The starting design was an antibody Fv that the model could not place on its target with any confidence. That target was a Rho termination factor N-terminal domain-containing protein from Mytilus galloprovincialis, possibly just one domain of it. Every structure and outcome here was computed, with no affinity measured.

Target: MAFDAGKFLKTPDLESFDNLKKEELVLLAKHLKLDFKVSMRKQIIKNLVIDKLVDAEILGEEALELKVENVDAFKLKQLELEHELKIKRTGNEGKVGDGENKRKRR

Starting design: VH: QVQLVQSGAEVKKPGASVKVSCETSGYIFTKSAISWVRQAPGHGLEWMGWIIPKLGITNYAQKLQGRVTMTTDTSTSTAYMELRSLRSDDTAVYYCARESKRTGSMEYWGQGTLVTVSS VL: DIQMTQSPSSVSASVGDRVTITCRASQGVSNNLAWFQHKPGKAPKLLIYAASKLQSGVPSRFSGSGSGTDFTLTISSLQPEDFATYYCQQLYSEPETFGQGTRLEIK

Co-folded model of the target and the binder:
């Protein structure tokens, strides 16, 4: 089933947009005639598309919350979440939860 | 009270062009696509294509590709359909319609514009 | 292109009758189907969208059913103002084709 960029833009849906694969975002970006390189990371292309679609009133301003301005920082945050889910954090060995009381309570 | 008001009837000779206007009101023009549909005498409805205002992105019926141009003017909330190299079988009533942004269905229609192509 | 075939081509019925019109797509279109009423000298009027959903302002005697390739428009109790030609349209892929129409005559 091929992605139809024109049909998406005609009847847009924020959830569907958030779930697009990189190749689908590239098709959208080409269709929108954006200045980009296919070699860019998915999130960089997504940010460009979000800006265009909000400016063109295709998506509402809530779509701006899907932007990530620093792709490397986004990736680091994702890795940090995966780490917390899999293992005890370093503090578990000392049982000193102190230095992280600014931290979110669990 | 969404309204789509189209330009008046036209009589054209084969080989000429026609440009039909569709002036909209009662909604935010840039929020919805505009579709164009025609009906030749004694025939059913024929989809011609659509345009997304502001972006100017279009999709045309393949049989009309190369002869049709759809445009918009957001400052006047008006859509246009131009059909070139007219033939007698282009004689039809031409409709514009506003699509639902959510479903793509043609919810509101203009009154139609008769274009007659004859020698 | 996806062909949309309506049947019957025409039907005559009396006020109060139940009328059923069918539409068949040459390929699956999921629920991407609309029904229109078209009277001479007037613009088409959307009756049903998404195969089965009633458009705002359309009388509840109109209903739609089906998905995939086989669709039905039903008028549960025909009224004099329902004399018209009815069209289905698929919205799944371009060109967004219409059926050839069904002419409903009121006796």
């Amino acid at each position: 089933m091929a992605f139809d960029a024109g049909k998406f833009l005609k009847t847009p849906d924020l959830e569907s947009f958030d779930n697009l694969k990189k190749e689908e975002l590239v098709l959208l970006a080409k269709h929108l005639k954006l200045d980009f390189k296919v070699s860019m990371r998915k999130q960089i292309i997504k940010n460009l598309v979000i800006d265009k679609l909000v400016d063109a009133e295709i998506l509402g301003e809530e779509a701006l919350e899907l932007k990530v301005e620093n792709v490397d920082a986004f990736k680091l945050k994702q890795l940090e979440l995966e780490h917390e889910l899999k293992i005890k954090r370093t503090g578990n060995e000392g049982k000193v939860g102190d230095g992280e009381n600014k931290r979110k309570r669990r | 009270q969404v309204q789509l008001v189209q330009s008046g009837a036209e009589v054209k000779k084969p080989g000429a062009s026609v440009k039909v206007s569709c002036e909209t009101s009662g909604y935010i023009f840039t929020k919805s696509a505009i579709s164009w549909v025609r009906q030749a005498p004694g025939h059913g409805l024929e989809w011609m294509g659509w345009i997304i205002p502001k972006l100017g992105i279009t999709n045309y019926a393949q049989k009309l590709q190369g002869r049709v141009t759809m445009t918009t003017d957001t400052s006047t909330s008006t859509a246009y359909m131009e059909l070139r190299s007219l033939r007698s079988d282009d004689t039809a009533v031409y409709y514009c319609a506003r699509e639902s942004k959510r479903t793509g269905s043609m919810e509101y229609w203009g009154q139609g514009t008769l274009v007659t192509v004859s020698s | 292109d996806i062909q949309m075939t309506q049947s019957p081509s025409s039907v005559s019925a009396s006020v109060g009758d139940r009328v059923t019109i069918t539409c068949r797509a040459s390929q699956g279109v999921s629920n991407n189907l609309a029904w229109f009423q078209h009277k001479p000298g007037k613009a088409p009027k959307l009756l049903i969208y998404a195969a089965s959903k009633l458009q705002s302002g359309v009388p509840s005697r109109f209903s739609g059913s089906g998905s995939g390739t086989d669709f039905t428009l039903t008028i549960s109790s025909l009224q004099p103002e329902d004399f018209a030609t009815y069209y289905c349209q698929q919205l799944y892929s371009e060109p967004e084709t219409f059926g050839q129409g069904t002419r409903l005559e009121i006796k």

HC and LC mark the binder's heavy and light chains, each numbered sequentially; residues without a prefix belong to the target. Each variant was built on, and compared with, the best design so far, called the template.

The first variant combined HC I52E in CDR-H2 with HC K101F in CDR-H3, neither position having reliable contacts to begin with. It was predicted to bind worse. Its placement remained uncertain, leaving no structural explanation.

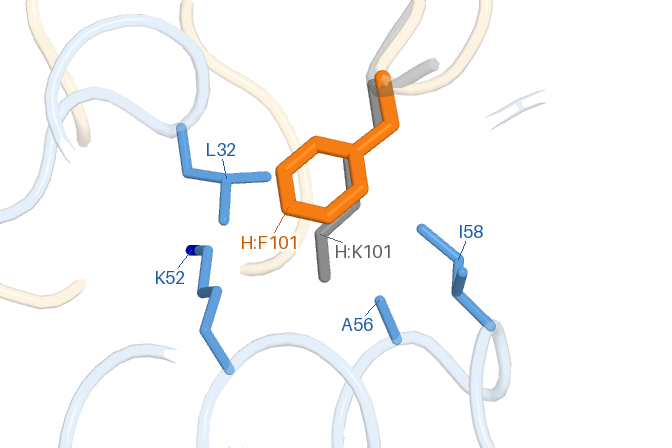
HC K101F near target L32, K52, A56 and I58, with the old binder laid onto the new pose (old side chain gray, new orange, target blue). Here and below, any dashes link polar atoms that lie close in one sampled model; the description keeps to bonds found in a majority of the models.

From the same unsettled start came HC K101G with LC E94Q, in CDR-L3. Predicted binding was again worse, and with no trustworthy pose, neither change could be singled out.

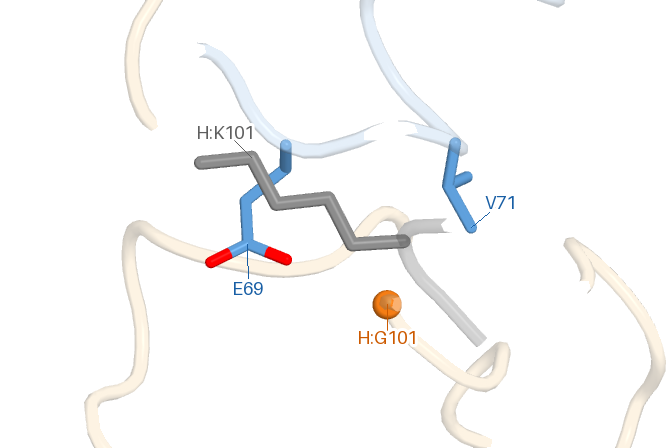
HC K101G near target E69 and V71, with the old binder laid onto the new pose.

LC E94D shortened that glutamate, whose partners were still unknown, by one carbon. This variant was predicted to bind far better and became the template. A credible pose emerged, with LC D94 forming a salt bridge to K7 despite lying near the like-charged D4. The shorter side chain may have positioned its charge more favorably.

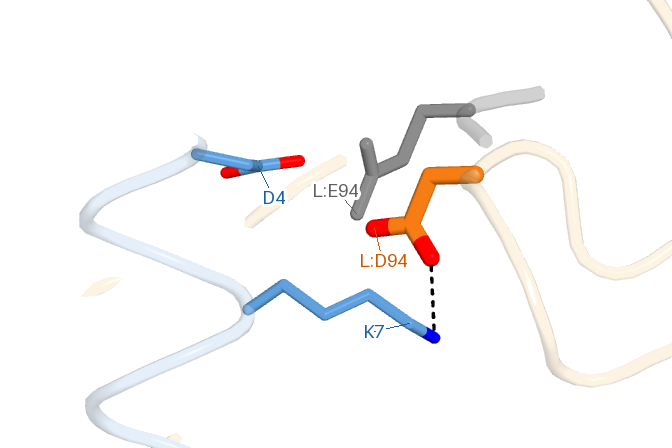
LC E94D with target D4 and K7.

HC L55Q put a polar amide in place of a CDR-H2 leucine that lay against L32, A56 and I58. The variant was predicted to bind far worse, and the pose became uncertain again. Those target residues form a nonpolar patch, where glutamine would probably give up water without finding hydrogen-bond partners.

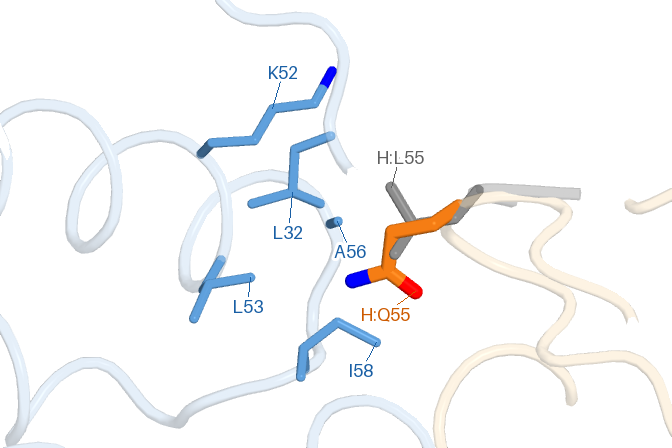
HC L55Q laid onto the template's pose, with target L32, K52, L53, A56 and I58.

LC S93Y enlarged a CDR-L3 serine that only grazed K7. The model predicted worse binding. The tyrosine did reach M1, but a contact with a probably mobile chain end may be worth little.

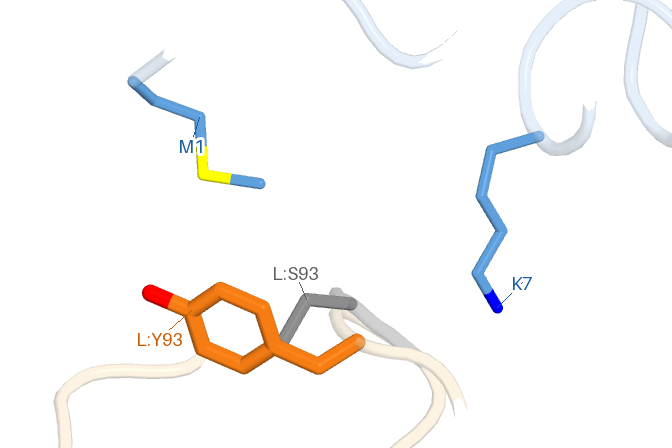
LC S93Y with target M1 and K7.

HC K31R exchanged one positive side chain for another in CDR-H1, where the lysine brushed E57. Predicted binding stayed about the same, and the template was retained. Arginine made equally slight contact, suggesting a peripheral position.

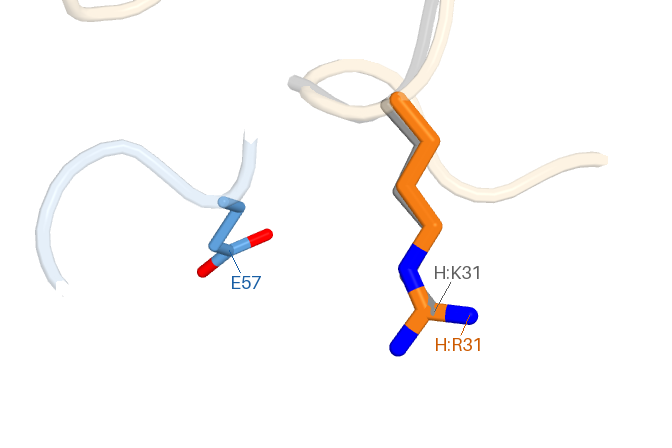
HC K31R with target E57.

The next variant paired HC K101R with LC N32E. The lysine had rested against P12 and I58 and hydrogen-bonded to the backbone of E57 and I58, while the CDR-L1 asparagine had no lasting contact. The pair was predicted to bind better and was carried forward.

HC R101 kept the P12 contact and the bond to I58, and LC E32 formed a salt bridge with K7. Around K7, LC D94 and LC E96 lost their bridges, and a backbone hydrogen bond passed from LC L91 to LC Y92. HC T30 also gained contact with E57, and HC L55 with L9. A better partner for K7 was a plausible reason, though the two changes were not separated.

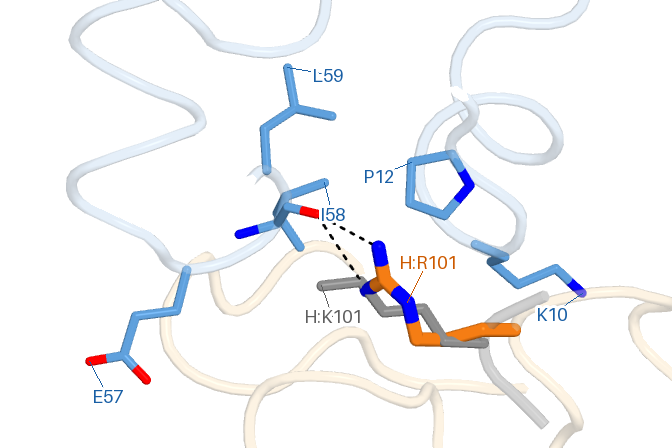
HC K101R with target K10, P12, E57, I58 and L59.

HC K31R was tried again on this template, where the lysine still just skimmed E57. The prediction was essentially unchanged, so lysine stayed. Arginine once more failed to engage the glutamate closely.

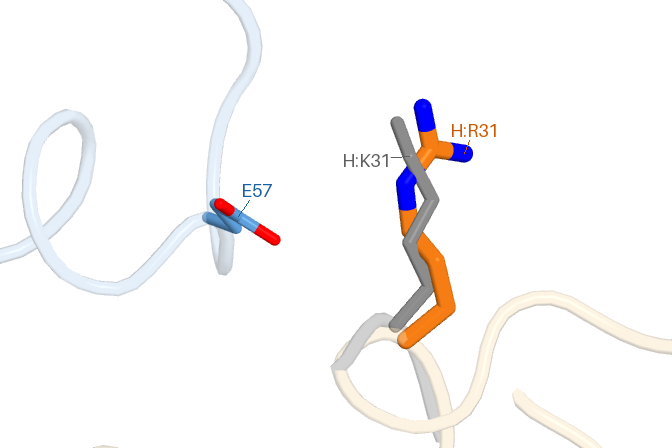
HC K31R on the updated template, with target E57.

HC W50F shrank a CDR-H2 tryptophan lying against G6 and K10, while HC G104E added an acid at a CDR-H3 glycine that lightly touched T11. Together they were predicted to bind far worse, and no dependable pose remained. Phenylalanine may have covered too little of the helix, or glutamate may have crowded or stiffened the loop.

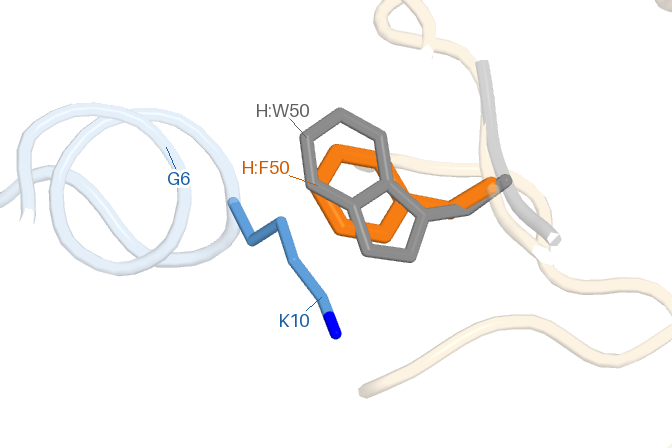
HC W50F with target G6 and K10.

HC T30S trimmed a methyl group from a CDR-H1 threonine that contacted and hydrogen-bonded to E57. It came with HC S105A, at a CDR-H3 position with no persistent target contact. This variant was predicted to bind better and replaced the template. Serine preserved both interactions and alanine added none, so the contacts did not explain the gain.

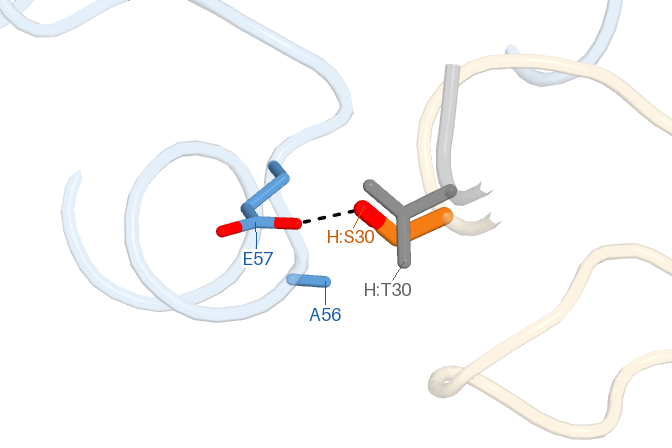
HC T30S with target A56 and E57.

HC S30P then removed the hydroxyl bonding to E57, and LC L91A shortened a leucine at the fringe of K7. Worse binding was predicted. Proline still lay against E57 but made no hydrogen bond, while alanine kept the faint K7 contact. The missing bond was a likely cost, although either change could also have altered its loop.

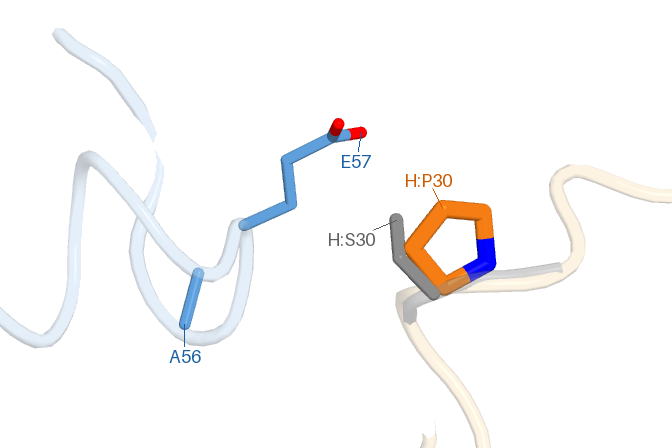
HC S30P with target A56 and E57.

HC I28T and HC S100R altered two marginal contacts, the isoleucine's with E57 and the serine's with K10 and T11. The combination was predicted to bind worse. Threonine still grazed E57, arginine found no steady partner, and the backbone bond to K7 shifted from LC Y92 to LC L91. Extra positive charge near K10 may have been unfavorable.

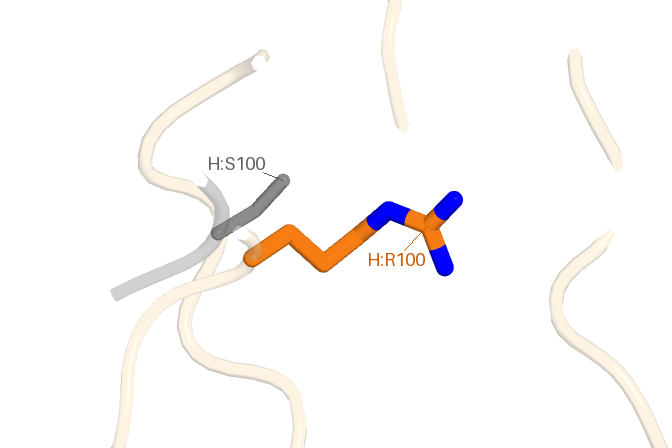
HC S100R, with no target residue close enough to draw.

LC E32L replaced the glutamate bridging to K7 with a nonpolar side chain. On its own, this change was predicted to make binding worse. Leucine held no contact, and K7 returned to LC D94, LC E96 and the LC L91 backbone, leaving LC Y92. Those substitutes apparently did not compensate, which supported a real role for the acid at LC 32.

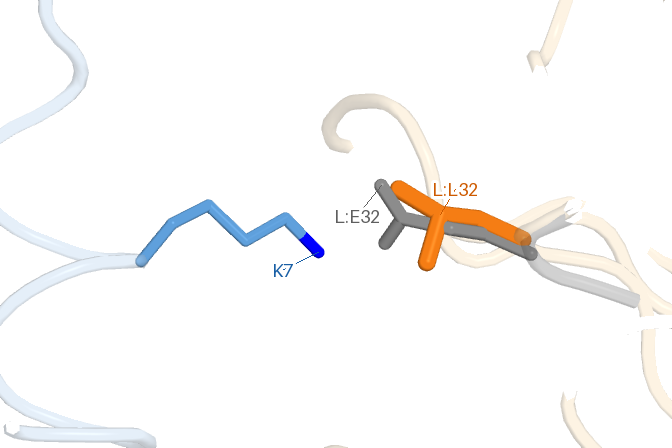
LC E32L with target K7.

HC R102K swapped a CDR-H3 arginine that scarcely met T11 for lysine. The variant was predicted to bind about as well as the template and was not adopted. Lysine kept the same glancing contact, so the choice of basic residue seemed to matter little.

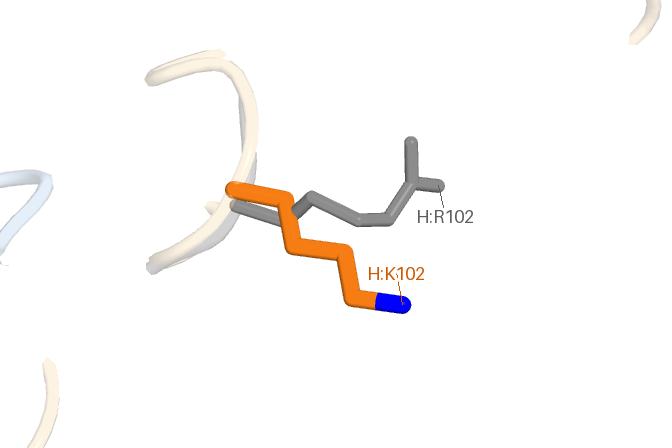
HC R102K, with no target residue close enough to draw.

HC E99L removed a CDR-H3 glutamate that both lay against K10 and formed a salt bridge with it. The result was predicted to bind better and became the template. Leucine kept the packing, LC D94 picked up a bridge to K10, and HC I52 and HC I57 gained contacts with I58 and L9, respectively. Lysine has a long hydrocarbon stem, so leucine probably suited that part while light-chain acids satisfied the charged tip.

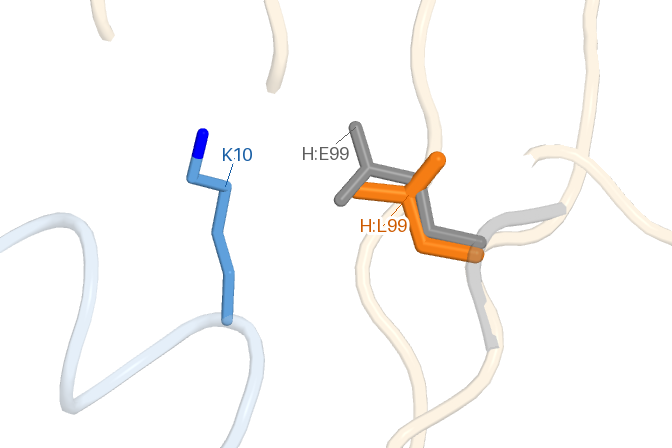
HC E99L with target K10.

LC E96R reversed the charge of a CDR-L3 glutamate that by now also bridged to K10. Predicted binding was far worse. Arginine lay against K10, bringing two positive charges together, and HC I57 lost its contact with L9. Repulsion in place of attraction was the likely cause.

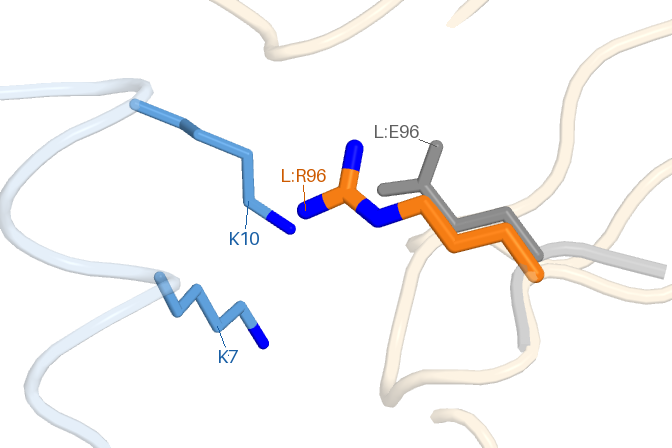
LC E96R with target K7 and K10.

The best design overall was therefore the HC E99L variant, which also carried HC T30S, HC K101R, HC S105A, LC N32E and LC E94D. It had a confidently modelled interface and was predicted to bind far better than the start.

Final design: VH: QVQLVQSGAEVKKPGASVKVSCETSGYIFSKSAISWVRQAPGHGLEWMGWIIPKLGITNYAQKLQGRVTMTTDTSTSTAYMELRSLRSDDTAVYYCARLSRRTGAMEYWGQGTLVTVSS VL: DIQMTQSPSSVSASVGDRVTITCRASQGVSNELAWFQHKPGKAPKLLIYAASKLQSGVPSRFSGSGSGTDFTLTISSLQPEDFATYYCQQLYSDPETFGQGTRLEIK

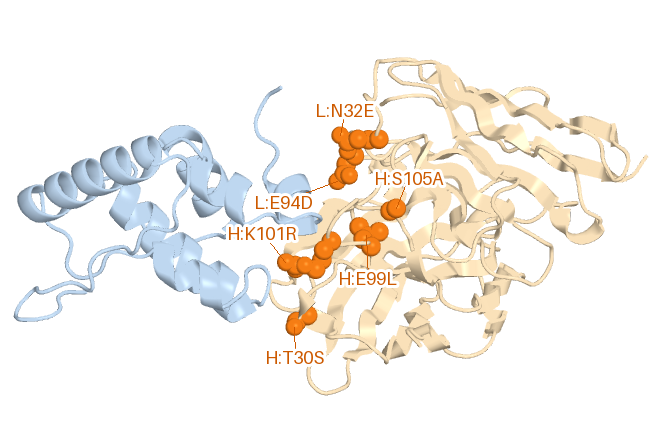
The final complex, with the target pale blue, the binder pale orange and side chains differing from the start as orange spheres.

The predictions favored a binder that met the target's helical lysines with acids: LC E32 for K7, and LC D94 and LC E96 for K10. They also favored nonpolar cover from HC W50 and HC L99 along K10, and from HC I52, HC L55 and HC I57 across L9, L32, A56 and I58. At the target's loops, the preferred design offered a small hydroxyl at HC 30 for E57, and arginine at HC 101 for P12 and the I58 backbone.

The clearest things to avoid were a positive charge at LC 96, a polar side chain at HC 55 and loss of the acid at LC 32. Added bulk at LC 93 was also disfavored, while exchanging lysine and arginine at HC 31 or HC 102 made little predicted difference.